# Mutating an antibody against a hamster androgen-binding protein homolog

The target was the androgen-binding protein homolog from *Mesocricetus auratus*: CIPFYEAFGAVVLGNKQVLDVVLSKFNATDKEREAFEKIQECYNDGGLKSKLLDTRVVYEVTVNSPCKEYYTKDTILKVEDLLFQIQRHIMG

The starting antibody Fv, numbered sequentially along each chain: VH: QVQLVQSGAEVKKPGASVKVSCKAFGYTFTDYVIHWVRQAPGQGLEWVGWIYPDYGNTNYAQKFQGRVTMTRDTSISTAYMELSRLRSDDTAVYYCARPNHEGNIFFGMAYWGQGTMVTVSS VL: DIQMTQSPSSVSASVGDRVTIACRASQSINQMLNWYQQRPGKAPQLLIYAADFLQSGVPSRFSGSGSGTDFTLTINSLQPEDFATYYCQQLRLGRATFGGGTKLEIK

All structures and outcomes here were computed, and none was measured by experiment.

## 1. Heavy-chain G103→Y

The heavy-chain G103→Y mutant was predicted to bind about as well as the starting design, which remained the incumbent. Glycine, in CDR-H3, had only grazed target R56. Tyrosine lay against target T55 and R56 and hydrogen-bonded to the nearby backbone. However, heavy-chain N104 lost its hold on target Q87, which may have cancelled the gain.

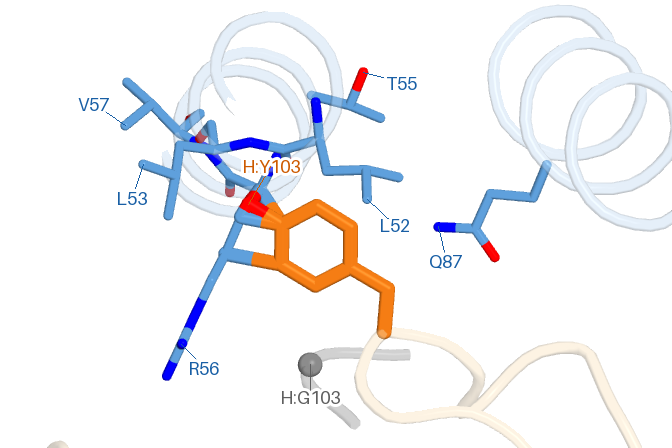
Heavy-chain G103→Y near target L52, L53, T55 and R56, with the old side chain gray, the new one orange and target residues blue. Only one of the repeated predictions is pictured each time, with dashes for its possible hydrogen bonds; only those that persist from model to model count as bonds in the text.

## 2. Heavy-chain F106→W

Heavy-chain F106→W matched the incumbent in silico and was set aside. Tryptophan kept phenylalanine's contacts with target E80, L83, F84 and Q87, reached T55 and added a hydrogen bond to E80. Its CDR-H3 neighbors N104, I105 and F107 each lost some packing, perhaps the price of fitting a larger ring.

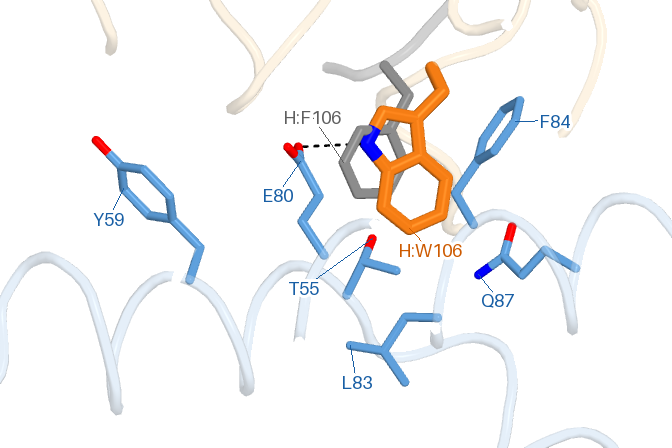
Heavy-chain F106→W with target T55, E80, L83, F84 and Q87.

## 3. Heavy-chain H101→G + N104→L, light-chain Q31→Y + Q55→E

Combining heavy-chain H101→G + N104→L with light-chain Q31→Y + Q55→E gave a mutant predicted to bind worse. In the incumbent, heavy-chain H101 touched target M91, heavy-chain N104 hydrogen-bonded to target Q87, and light-chain Q31 engaged target F84 and R88. Light-chain Q55 had no consistent partner. The mutant could not be placed reliably on the target, so its contacts could not explain the decline.

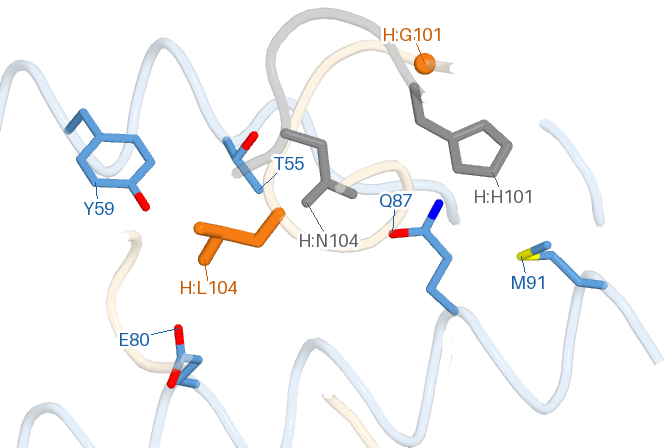
Heavy-chain N104→L + H101→G with target Y59, E80, Q87 and M91.

## 4. Heavy-chain H101→I

With heavy-chain H101→I, predicted binding hardly changed, and the incumbent stayed. Isoleucine rested against target M91 as histidine had, but the antibody shifted. Heavy-chain D31 and D54 gained salt bridges to target K51 and K49, respectively, while heavy-chain N104 and I105 let go of target Q87 and Y59. The trade appeared roughly even.

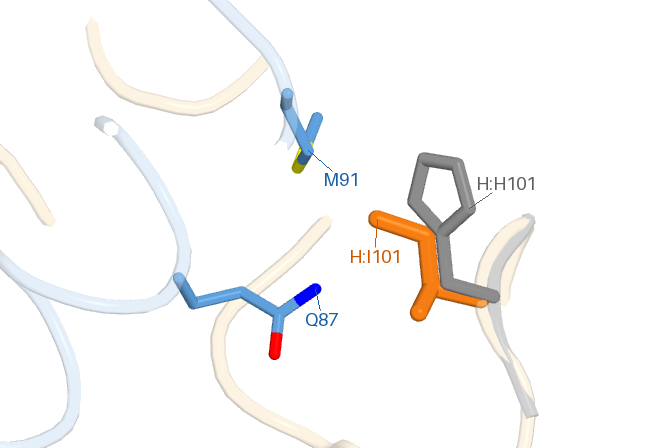
Heavy-chain H101→I near target Q87 and M91, with the old binder laid onto the new pose.

## 5. Heavy-chain V33→D

Heavy-chain V33→D was predicted to bind slightly more tightly and became the incumbent. Valine, in CDR-H1, had made no lasting contact, whereas negatively charged aspartate formed a salt bridge with target R56. That pairing probably supplied the gain, although CDR-H3 also adjusted: the backbone of heavy-chain G103 took over from N104 in hydrogen-bonding to target Q87.

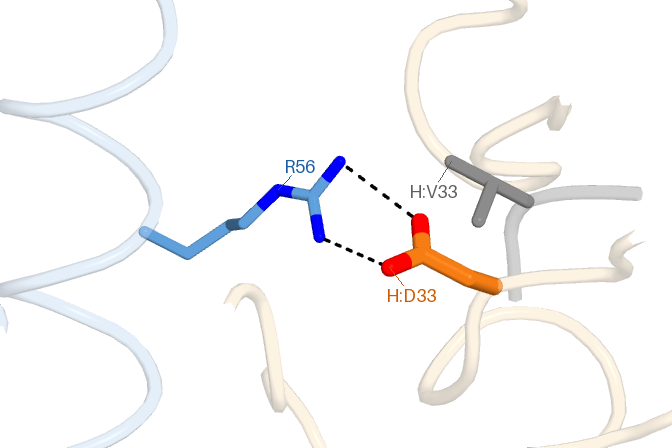
Heavy-chain V33→D beside target R56.

## 6. Heavy-chain G103→Y

Repeated on the new incumbent, heavy-chain G103→Y again left predicted binding about level and was not kept. The backbone hydrogen bond to target Q87 survived, and the ring added contact with target L52 and L53. Leucines are natural partners for an aromatic ring, so the contacts did not explain the lack of benefit.

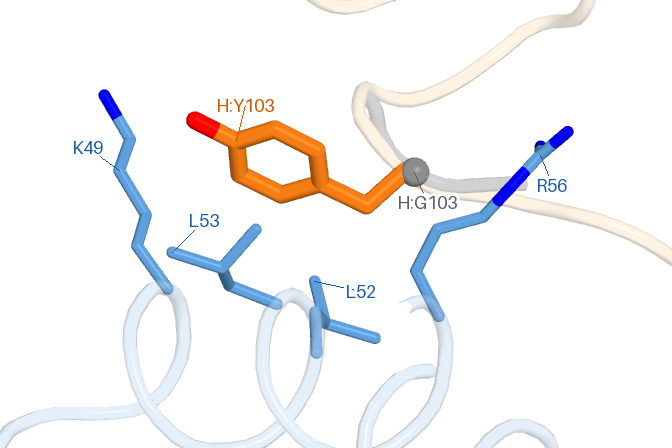
Heavy-chain G103→Y with target K49, L52, L53 and R56.

## 7. Heavy-chain E102→P + G103→Y + N104→T + F106→W

Heavy-chain E102→P + G103→Y + N104→T + F106→W outperformed the incumbent in silico, and all four mutations were carried forward. Proline kept glutamate's contact with target K49. Tyrosine spread across target K49, L52, L53 and R56 while preserving the backbone bond to Q87. Threonine settled against target L52, where asparagine had only brushed R56 and Q87. Tryptophan retained phenylalanine's packing and hydrogen-bonded to target E80.

Elsewhere, heavy-chain D31 gained a salt bridge to target K49, and heavy-chain N59 a hydrogen bond to target N64. The tyrosine and tryptophan had each been neutral alone. Proline and threonine may have shaped the loop to suit them, but no single mutation could be credited.

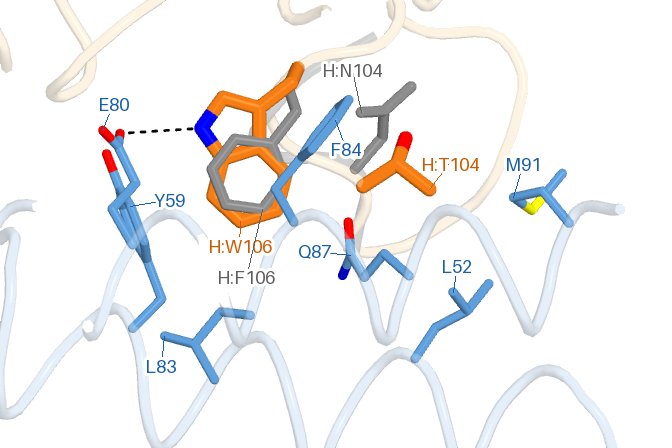
Heavy-chain F106→W + N104→T with target L52, Y59, E80, F84 and Q87.

## 8. Heavy-chain D31→W

Heavy-chain D31→W performed on a par with the incumbent in silico, so aspartate stayed. Its salt bridge from CDR-H1 to target K49 gave way to a ring lying against the same residue. Lysine offers both a charged tip and a hydrocarbon stem, and either seemed usable here.

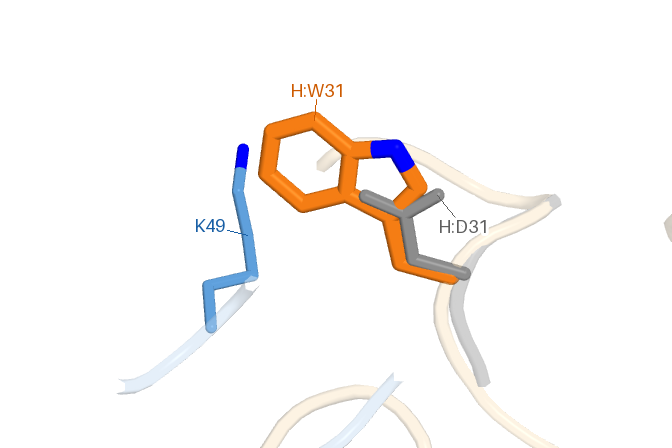
Heavy-chain D31→W beside target K49.

## 9. Heavy-chain Y103→V + W106→L, light-chain M32→Q + F53→I

The mutant carrying heavy-chain Y103→V + W106→L and light-chain M32→Q + F53→I was predicted to bind far more weakly. Valine touched target L53, Q87 and M91 but lacked tyrosine's contacts with K49, L52 and R56. Leucine sat toward target R88 and M91, leaving tryptophan's partners Y59, E80 and L83.

Light-chain Q32 kept methionine's contacts, while light-chain I53 held target R88 but lost G92. Removing the large CDR-H3 rings was a plausible cause, though this mutant could not separate the four effects.

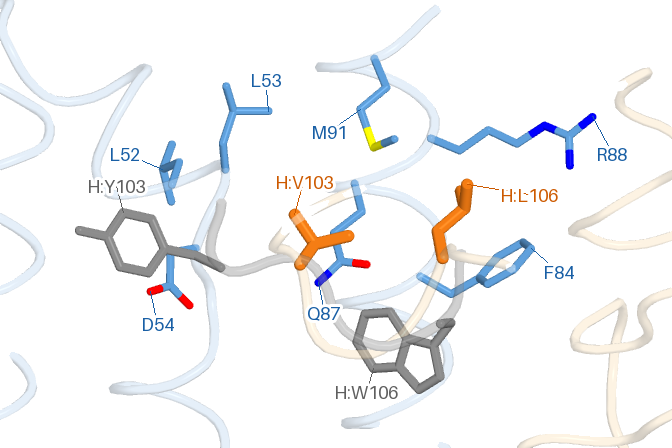
Heavy-chain W106→L + Y103→V with target L53, F84, Q87, R88 and M91.

## 10. Heavy-chain Y55→N

Heavy-chain Y55→N was predicted to bind slightly better and took over as the incumbent. The CDR-H2 tyrosine had no stable partner, but the smaller asparagine hydrogen-bonded to target E60, an amide donating to a carboxylate. Heavy-chain W50 and light-chain L93 lost packing against target N64 and E80, respectively, possibly limiting the gain.

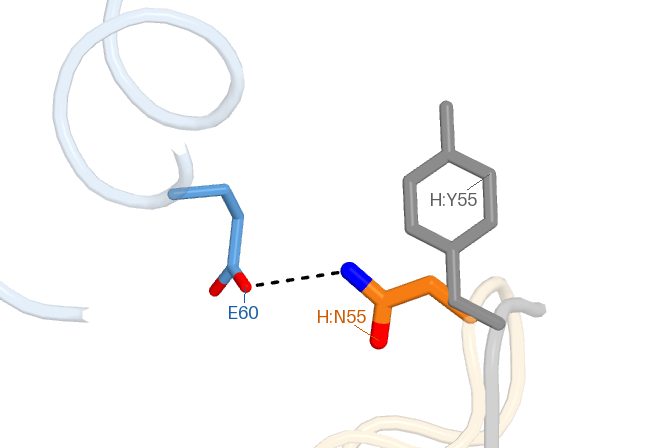
Heavy-chain Y55→N beside target E60.

## 11. Heavy-chain W106→L

On its own, heavy-chain W106→L underperformed the incumbent in silico. Leucine again met target F84, Q87, R88 and M91, giving up the contacts with Y59, E80 and L83 and the hydrogen bond to E80. Phenylalanine cannot make that side-chain bond either, yet had earlier tied with tryptophan. A broad aromatic surface therefore seemed more important than the bond.

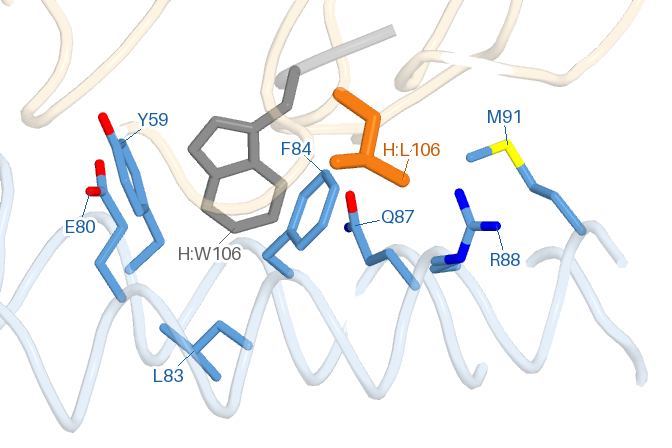
Heavy-chain W106→L with target Y59, E80, L83, F84, Q87, R88 and M91.

## 12. Heavy-chain H101→G

Predicted binding held steady with heavy-chain H101→G, which was not adopted. Without the histidine side chain, this position scarcely reached target M91. Heavy-chain N100 and T104 made contact with that methionine instead, and light-chain Y49 hydrogen-bonded to its backbone, apparently compensating.

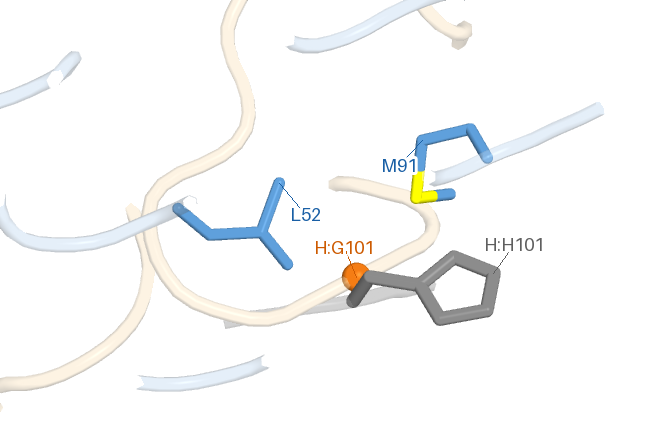
Heavy-chain H101→G near target L52 and M91.

## 13. Heavy-chain H101→Q

Heavy-chain H101→Q tied with the incumbent in silico, and histidine was retained. Glutamine leaned on target M91 just as histidine had. With isoleucine and glycine also neutral as single mutations, this side chain seemed to matter little.

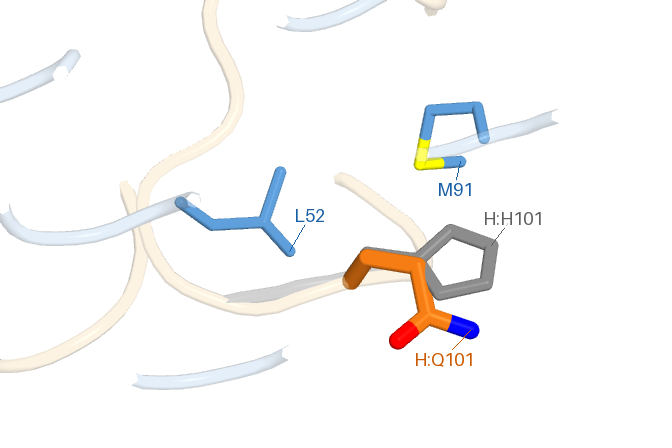
Heavy-chain H101→Q near target L52 and M91.

## 14. Heavy-chain N55→R

The heavy-chain N55→R mutant was predicted to bind more weakly. Although opposite in charge to target E60, arginine found no steady partner, and asparagine's hydrogen bond disappeared. Heavy-chain Y52 also lost contact with target E60, and heavy-chain N59 its bond to target N64. Arginine was probably too long for this spot, consistent with asparagine's edge over tyrosine.

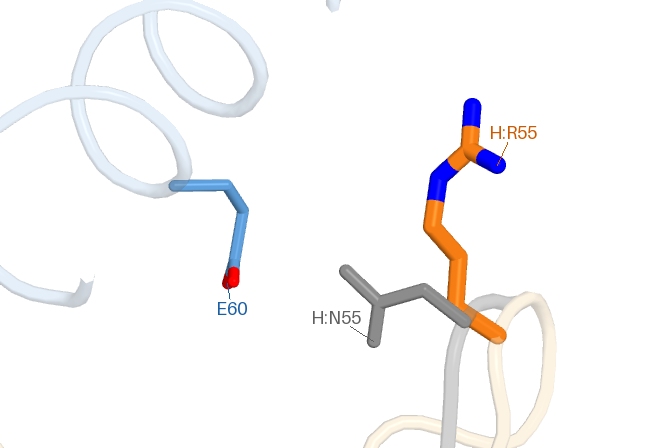
Heavy-chain N55→R beside target E60.

## 15. Heavy-chain D33→V + Y52→I + H101→T, light-chain F53→R

Heavy-chain D33→V + Y52→I + H101→T with light-chain F53→R underperformed by a wide margin in silico. Valine forfeited the salt bridge to target R56, and isoleucine lost tyrosine's contacts with target R56 and E60, while threonine still touched target M91. The light-chain arginine hydrogen-bonded to the backbone of target R88 and G92, but put a positive charge beside that of R88, where phenylalanine had been neutral.

The antibody shifted, and heavy-chain N55 and N57 lost their bonds to target E60. Lost anchors and repulsion may both have contributed, but their shares were unresolved.

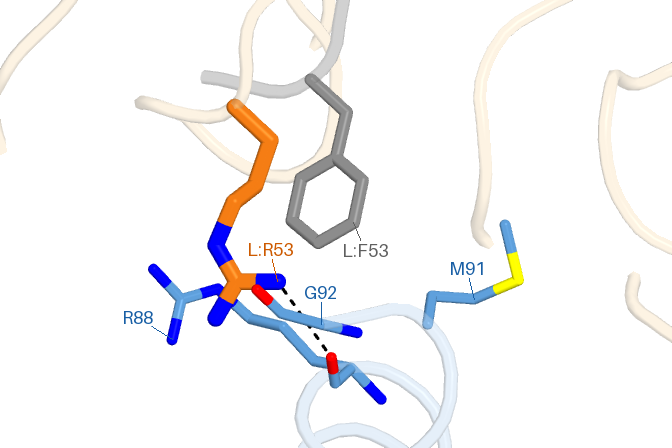
Light-chain F53→R with target R88, M91 and G92.

## 16. Heavy-chain Y52→F

Heavy-chain Y52→F was predicted to bind slightly worse. Without its hydroxyl, the CDR-H2 ring still met target R56 but no longer E60, and heavy-chain N55 lost its hydrogen bond to that glutamate. The hydroxyl may have helped organize this polar patch.

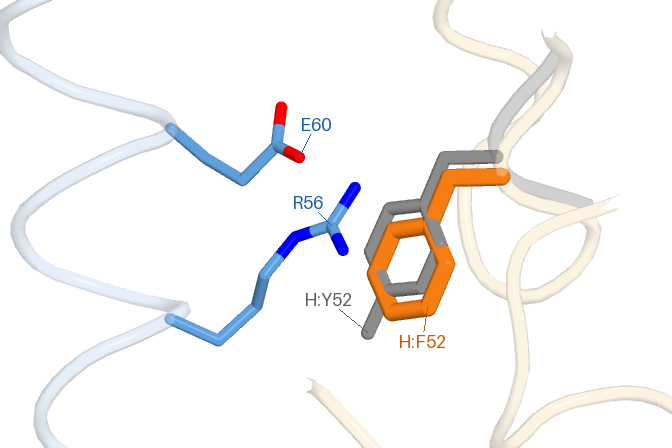
Heavy-chain Y52→F with target R56 and E60.

## What this target wants from a binder

The best design was mutant 10, carrying heavy-chain V33→D + Y55→N + E102→P + G103→Y + N104→T + F106→W. It was predicted to bind far better than the start, with moderate confidence in the modelled interface.

Its sequence: VH: QVQLVQSGAEVKKPGASVKVSCKAFGYTFTDYDIHWVRQAPGQGLEWVGWIYPDNGNTNYAQKFQGRVTMTRDTSISTAYMELSRLRSDDTAVYYCARPNHPYTIWFGMAYWGQGTMVTVSS VL: DIQMTQSPSSVSASVGDRVTIACRASQSINQMLNWYQQRPGKAPQLLIYAADFLQSGVPSRFSGSGSGTDFTLTINSLQPEDFATYYCQQLRLGRATFGGGTKLEIK

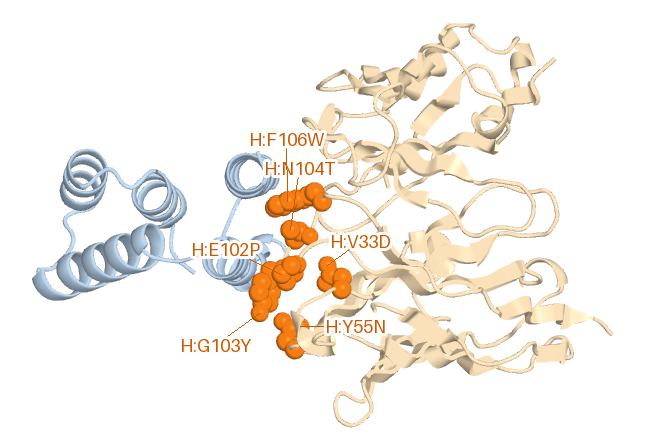
The final complex, with the target pale blue, the binder pale orange and side chains that differ from the start as orange spheres.

The predictions favored a large aromatic at heavy-chain 106, against the helical surface formed by target Y59, E80, L83, F84 and Q87, flanked by heavy-chain I105 and F107. Heavy-chain Y103 covered target L52 and L53, but appeared in an improved mutant only alongside heavy-chain P102, T104 and W106.

Around target R56 and E60, they favored well-placed polar groups: aspartate at heavy-chain 33, tyrosine at 52 and a short hydrogen-bond donor at 55. Heavy-chain 101 was tolerant, and heavy-chain 31 accepted either aspartate or tryptophan.

The unchanged light chain supplied salt bridges from D52 to target R88 and from R92 to target E80 and D81, while light-chain N30, Q31 and M32 gathered around target F84. None of these was tested alone.

The predictions argued against leucine at heavy-chain 106, bulky residues at 55 and removing the hydroxyl at 52. Less certainly, they also disfavored a positive charge beside target R88.